Client: The target is pyrroloquinoline quinone biosynthesis protein PqqD from Thermoactinomycetaceae: MMKKKRENLLELIPCLKPHLSLQPAREDKELVFVVIPRTSWIERFSIRFLKQPEAIKVKLDELGSFVIRLCDGRHTVDEIQKKLESEFGEKAEPVLPRLATFLQMMEENGWIRLEKSGEKKGC

The starting design is an 86-residue minibinder: MSLEELEAEVIGALVTFIVTLERIELQKKQKKQLEKMKKEMKEKGTFGIEEIEQFTPISELRRMARRAFRKFLRLLRKLIRRLKSQ

Computed backbone of the complex, before any changes:
Amino acid sequence: MMKKKRENLLELIPCLKPHLSLQPAREDKELVFVVIPRTSWIERFSIRFLKQPEAIKVKLDELGSFVIRLCDGRHTVDEIQKKLESEFGEKAEPVLPRLATFLQMMEENGWIRLEKSGEKKGC
Amino acid sequence: MSLEELEAEVIGALVTFIVTLERIELQKKQKKQLEKMKKEMKEKGTFGIEEIEQFTPISELRRMARRAFRKFLRLLRKLIRRLKSQ
């Protein structure tokens, strides 16, 4: 909390971790899968022999999908909040508490990092 | 089949067995972590997870592991017999 107080949440820039990727859902292109590769030393060794691709795909809901697409290192939390309000209106309310919680959970689970606003350079 | 080829087949079957067992444990761990995350997102009232895709049912992986182990034992027995016949 003290660190976030010093850097104000709204000024942070969420960025999807480089090992993750996004894949649009075929049936509903507004939704995305977060694609999580599974690579252990045993599995990497076995790929040559077992030919088992290893990714887990996690499909986010409409609001989460909208936000994770904006976690590209080029949008502040403030900008994402405003885009949520504009696109979804009442459906996204209360916007900032839900957005803040979502981003905190994404960071805690290693899906995103939060950068300082002066570094809008992309991921 | 050469002795070296038979040895490779024995090792291959053993590796398949071991890797499949490790795969089962890693998949269980990852699934548990993601289900916990999904539950917490719902409890905290934020955006949510709709679906978590899995590639292979655990029951199928266990079947693969048993098959690999039986194959390993068959090949090992064959190797031992060939070595004794020399």
């Amino acid at each position: 909390m003290m660190k976030k107080k010093r850097e104000n949440l709204l000024e942070l820039i969420p960025c999807l971790k480089p090992h993750l990727s996004l894949q649009p859902a075929r049936e509903d292109k507004e939704l995305v899968f977060v694609v999580i590769p599974r690579t252990s030393w045993i599995e990497r060794f076995s790929i040559r022999f077992l030919k088992q691709p290893e990714a887990i795909k996690v499909k986010l809901d409409e609001l989460g999908s909208f936000v994770i697409r904006l976690c590209d290192g080029r949008h502040t939390v403030d900008e994402i909040q405003k885009k949520l309000e504009s696109e979804f209106g009442e459906k996204a309310e209360p916007v900032l508490p839900r957005l803040a919680t979502f981003l905190q959970m994404m960071e805690e689970n290693g899906w995103i990092r939060l950068e300082k606003s002066g570094e809008k350079k992309g991921c | 089949m050469s002795l070296e080829e038979l040895e490779a087949e024995v090792i291959g079957a053993l590796v398949t067995f071991i890797v499949t067992l490790e795969r089962i444990e890693l998949q269980k761990k990852q699934k548990k972590q993601l289900e916990k995350m999904k539950k917490e997102m719902k409890e905290k009232g934020t955006f949510g997870i709709e679906e978590i895709e899995q590639f292979t049912p655990i029951s199928e992986l266990r079947r693969m592991a048993r098959r690999a182990f039986r194959k390993f034992l068959r090949l090992l027995r064959k190797l031992i017999r060939r070595l004794k016949s020399q």

Where does it sit?

Consultant: Its first helix runs from target I42 and F45 to M106 and W111. A loop sets binder F47 among target L63, V67, L99 and F102, and a strand pairs with target K57 and K59. All structures and binding effects here are computed, not measured.

Client: True or false: mutating the binder's loops, G to Y at position 45 and F to I at position 55, changes binding very little.

Consultant: True, as predicted, so the starting design stays. Position 45 loses its backbone hydrogen bond to target R98, while position 55 shifts from target E54 to A55 and K57.

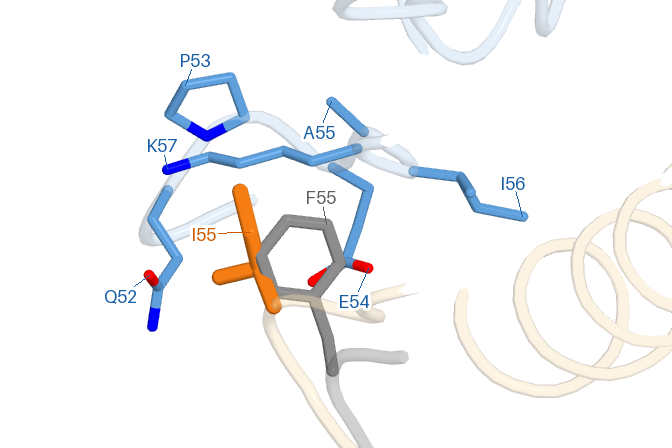
F to I at position 55 near target E54, A55 and K57, with the old side chain gray, the new orange and target residues blue. Here and below, any dashes link polar atoms that lie close in one sampled model; the text goes by what most predictions agree on, which may be fewer bonds.

Client: What happens with L to I at position 26, in the first helix, and F to L at position 55?

Consultant: Predicted binding stays put, and neither is kept. Position 26 loses packing on target E43 and a backbone hydrogen bond to R38. Binder L55 rests on target E54 and A55, and binder T56 gains a backbone hydrogen bond to that glutamate, perhaps compensating.

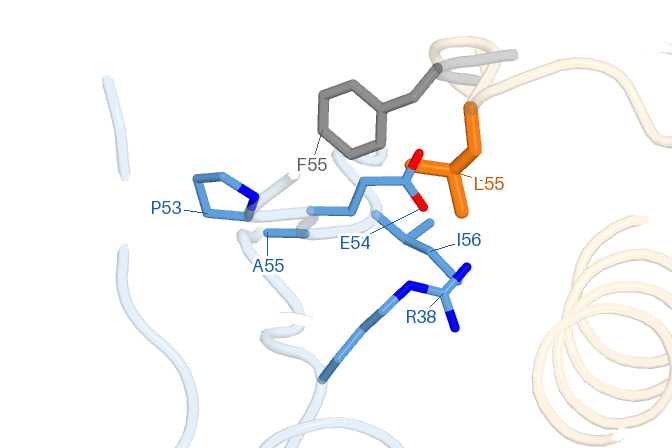
F to L at position 55, near target E54 and A55.

Client: Is E to V at position 50, with Q to G at position 54, favourable?

Consultant: Yes, the prediction is favourable, making this the best design so far. In the strand, valine keeps glutamate's contacts with target K59 and D61. Loop position 54, previously without a steady contact, now hydrogen bonds through its backbone to target R38. Glycine's flexibility may allow that, though this round cannot separate the mutations.

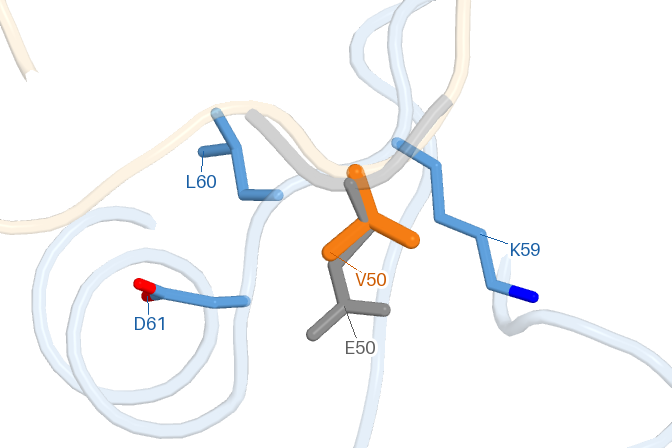
E to V at position 50, near target K59 and D61.

Client: Can R to Y at position 23, with M to Q at position 64, be regarded as beneficial?

Consultant: Yes, modelled binding improves, and both join the best design so far. In the first helix, arginine contacts target L50 and Q52. Tyrosine instead hydrogen bonds to target R38 and lies against R38, I42, E43, S46 and Q52. A ring with a hydroxyl plausibly suits this partly polar patch. In the second helix, position 64 loosens its contact with target L50.

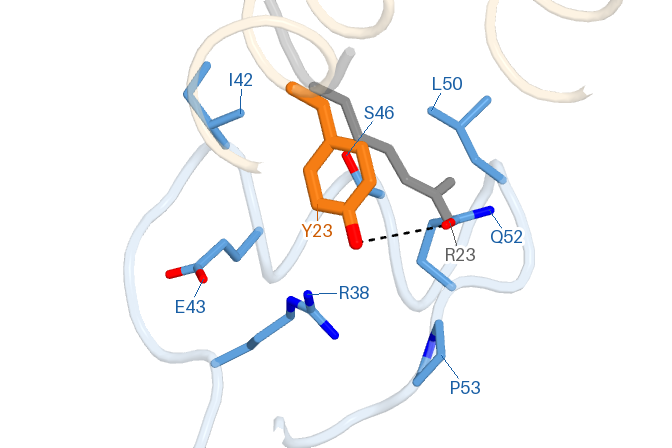
R to Y at position 23, near target R38, I42, E43, S46 and Q52.

Client: True or false: G to A at position 12, with Q to M at position 64, makes little difference.

Consultant: True in the prediction, so neither carries forward. Position 12, in the first helix, has no steady target contact either way, and methionine, like glutamine, only grazes target L50 and Q52.

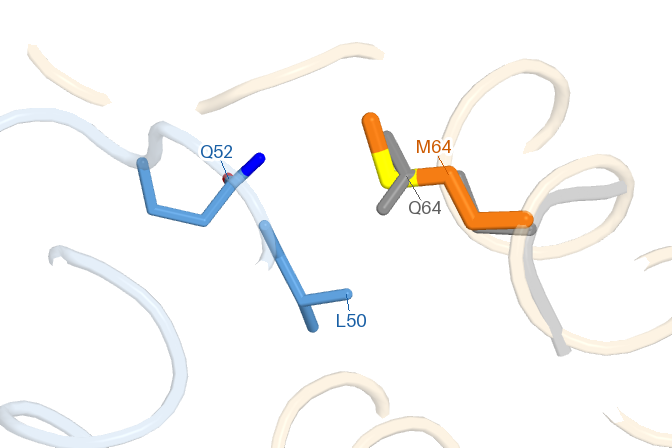
Q to M at position 64, near target L50 and Q52.

Client: What follows from T to S at position 16 and L to D at position 61?

Consultant: Predicted binding decreases, and the pair is dropped. Serine still meets target F45, and position 61 still skims target Q52. Elsewhere, despite new hydrogen bonds from binder Q64, the first helix loses some packing on target F45 and I42, and binder Y23 loses its bond to target R38. Removing a methyl group or putting a charge in place of a second-helix leucine may unsettle the helices.

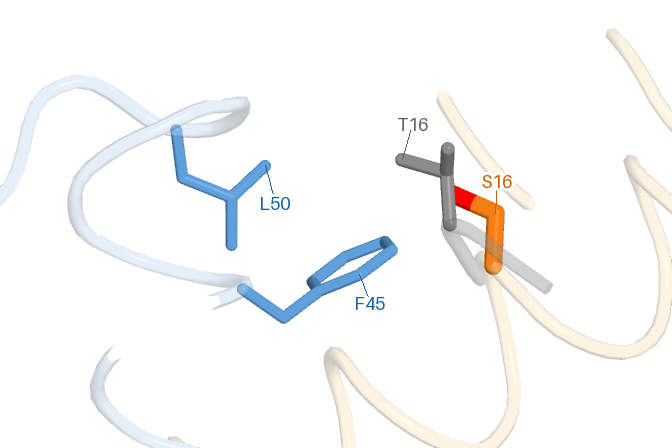
T to S at position 16, near target F45 and L50.

Client: Would Q to M at position 33 and E to Y at position 40, both in the first helix, be favourable?

Consultant: They are predicted to be neutral and are not kept. Position 33 still only brushes target N109. Tyrosine lies more fully against target M105 than glutamate does, but binder T46 loses packing on target F102.

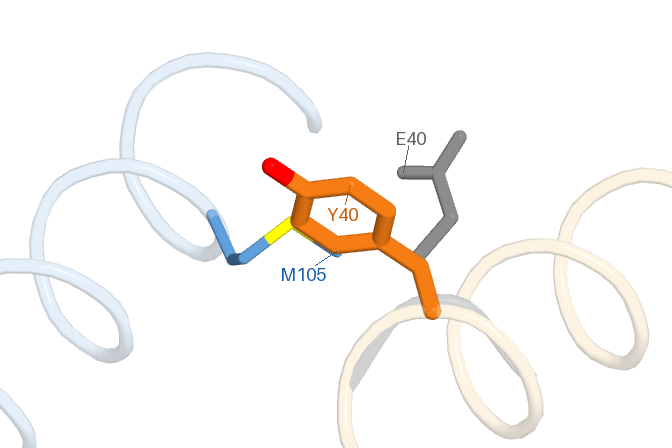
E to Y at position 40, near target M105.

Client: Is there a benefit from M to H at position 37 with G to K at position 48?

Consultant: No, the computed effect is inconsequential, so the design stands. Histidine gives up methionine's packing on target M106 and W111 but hydrogen bonds to N109. Lysine preserves the loop's backbone bonds to target D61, while bringing a positive charge near target R98.

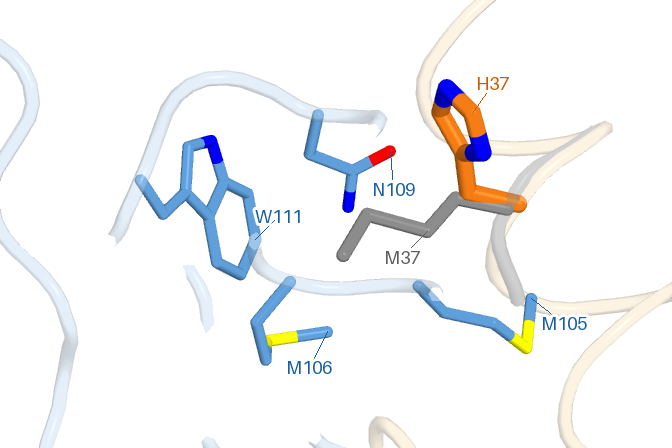
M to H at position 37, near target M106, N109 and W111.

Client: True or false: V to E at position 50, with Q to M at position 64, leaves binding much the same.

Consultant: True, by prediction, and neither is adopted. Glutamate keeps valine's contacts with target K59 and D61, and methionine settles against target L50. Both restore starting residues, which suggests that binder G54 and Y23 account for the earlier gains.

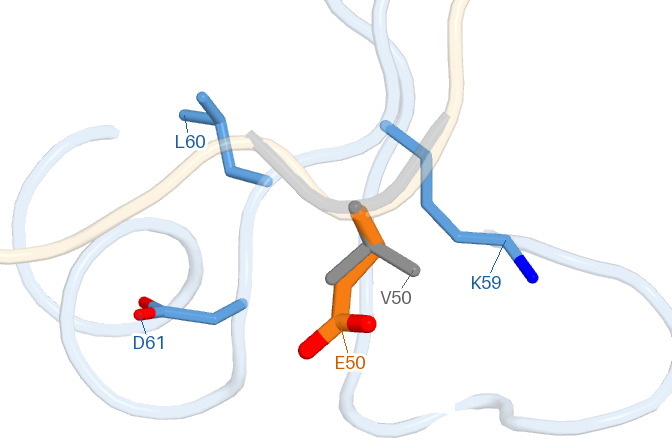
V to E at position 50, near target K59 and D61.

Client: Suppose the round brings T to V at position 20 and Q to M at position 64. What happens?

Consultant: Expected binding holds level, so nothing changes hands from this round to the next. Valine, similar in shape to threonine, meets target L50 from the first helix just as before, so the hydroxyl seems dispensable. Position 64 remains peripheral.

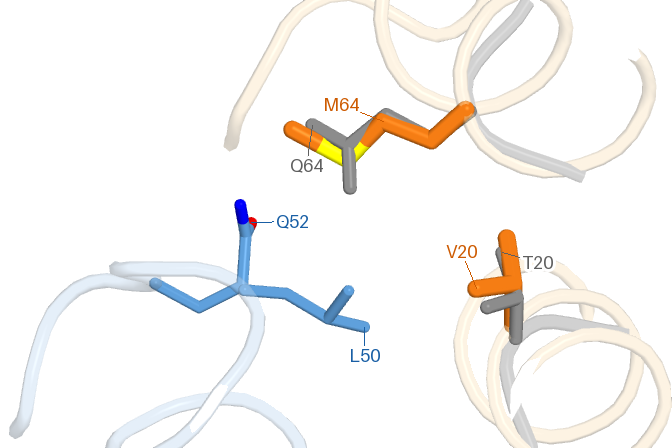
T to V at position 20 and Q to M at position 64, near target L50 and Q52.

Client: Could you say whether Y to K at position 23, with L to H at position 26, is favourable?

Consultant: No, predicted binding is far worse, and both are discarded. Lysine forms a salt bridge with target E54 and a hydrogen bond to Q52, but tyrosine's broad packing and its bond to target R38 disappear. Binder V19 and T20 also lose target W41 and L50, respectively. Histidine retains leucine's contact with target E43, so the missing tyrosine is the likelier cause, though histidine may contribute.

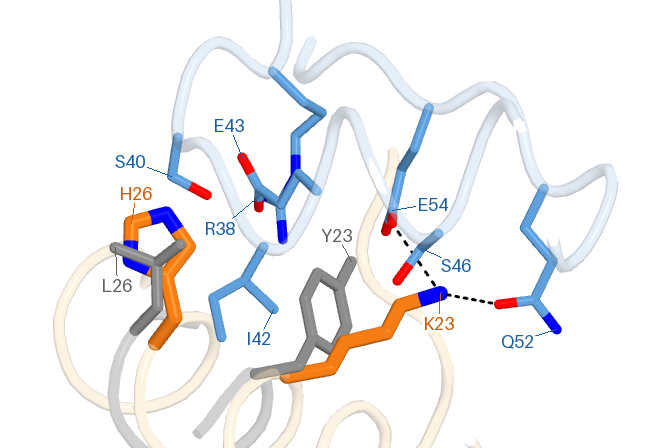
Y to K at position 23 and L to H at position 26, near target R38, E43, Q52 and E54.

Client: Can E to Y at position 40, with V to D at position 50, count as beneficial?

Consultant: No, it is inconsequential as modelled, and is set aside. Tyrosine again adds packing on target M105, and aspartate maintains the backbone pairing with target K59. Binder E51 loses its salt bridge to that lysine.

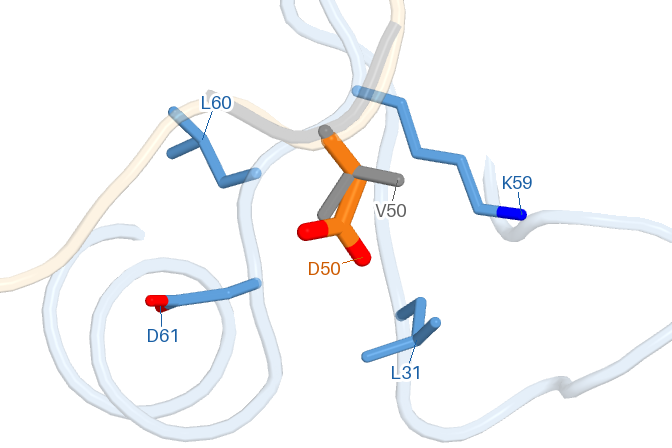
V to D at position 50, near target K59 and D61.

Client: True or false: E to D at position 22, with E to L at position 51, hardly alters binding.

Consultant: True, as computed, so the best design so far remains. The shorter aspartate still reaches target I42 from the first helix. Leucine preserves the strand's backbone bond to target K59 and trades the salt bridge for packing on target F33.

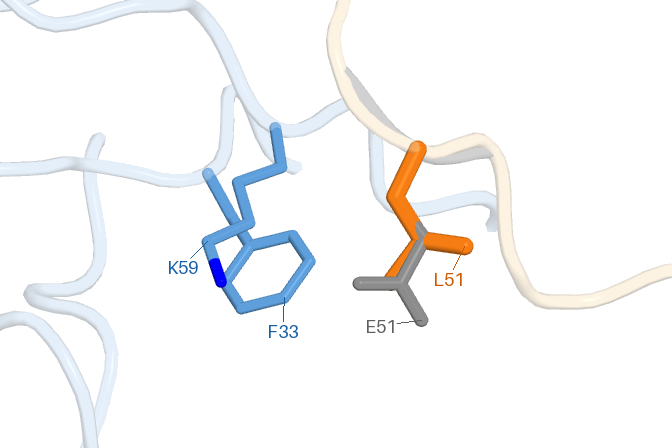
E to L at position 51, near target F33 and K59.

Client: What do L to F at position 34 and E to W at position 53 do?

Consultant: Predicted binding stays put, and neither is retained. Phenylalanine extends leucine's contact with target V58 to I36, I56 and W111. Tryptophan repeats glutamate's packing on target F33 and backbone bond to K57. The contacts don't explain why the added packing brings no gain.

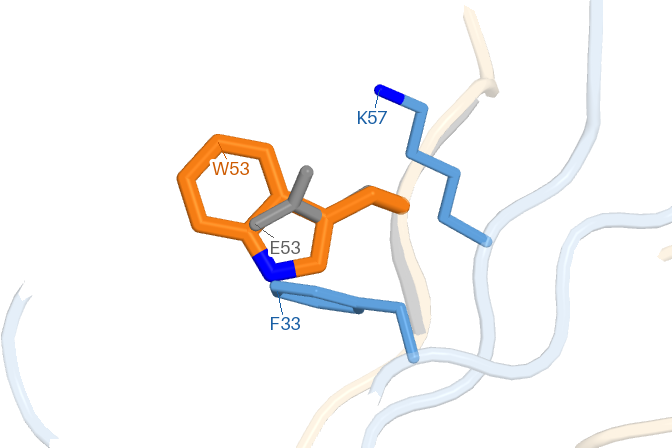
E to W at position 53, near target F33 and K57.

Client: Is E to W at position 53 favourable alongside Q to T at position 33?

Consultant: The prediction is neutral, so both are left behind. The strand keeps its contacts with target F33 and K57, and threonine, like glutamine, scarcely reaches target N109.

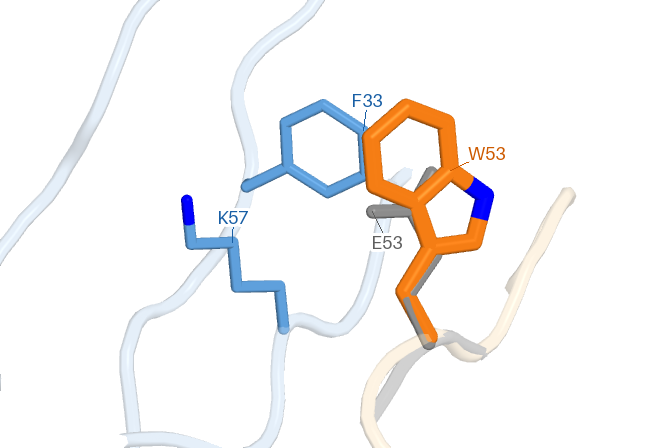
E to W at position 53, beside target F33 and K57.

Client: Do Q to R at position 30 and K to Y at position 44, in the first helix, benefit binding?

Consultant: No, their predicted effect is negligible, and neither is kept. Arginine turns a hydrogen bond with target E43 into a salt bridge, but sits near the positive target R38, which may offset it. Tyrosine keeps lysine's contact with target T101 and adds M105.

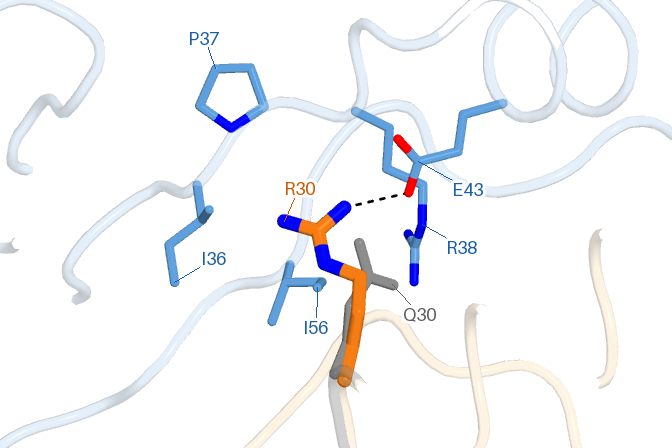
Q to R at position 30, near target R38, E43 and I56.

Client: Which design is best overall?

Consultant: The one carrying Y23, V50, G54 and Q64, predicted to bind far better than the start, with a confidently modelled interface: MSLEELEAEVIGALVTFIVTLEYIELQKKQKKQLEKMKKEMKEKGTFGIVEIEGFTPISELRRQARRAFRKFLRLLRKLIRRLKSQ

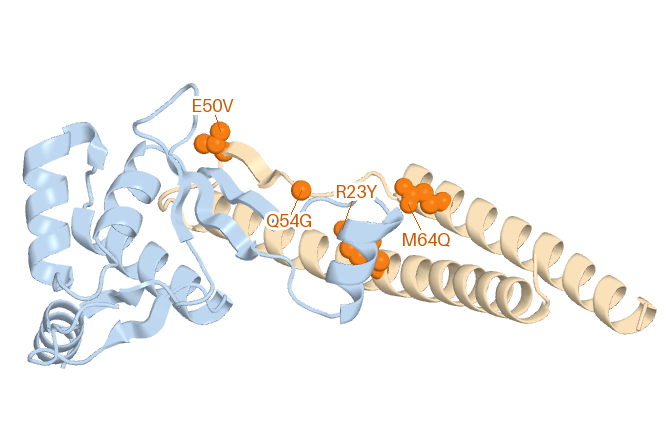
The final complex, with the target pale blue, the binder pale orange and side chains that differ from the start as orange spheres.

Client: What does this target want from a binder?

Consultant: The predictions favour tyrosine at binder position 23, packing broadly and hydrogen bonding to target R38, and glycine at 54, whose backbone reaches the same arginine. Neither is tested alone. Hydrophobic binder residues V19, M41 and F47 also carry the interface, though no round varies them. Binder strand positions 50, 51 and 53 pair through the backbone and tolerate the side chains tried.

Larger aromatics at binder positions 34, 40 and 44 add contact without predicted benefit. The combinations to avoid are serine at 16 with aspartate at 61 and, above all, lysine at 23 with histidine at 26.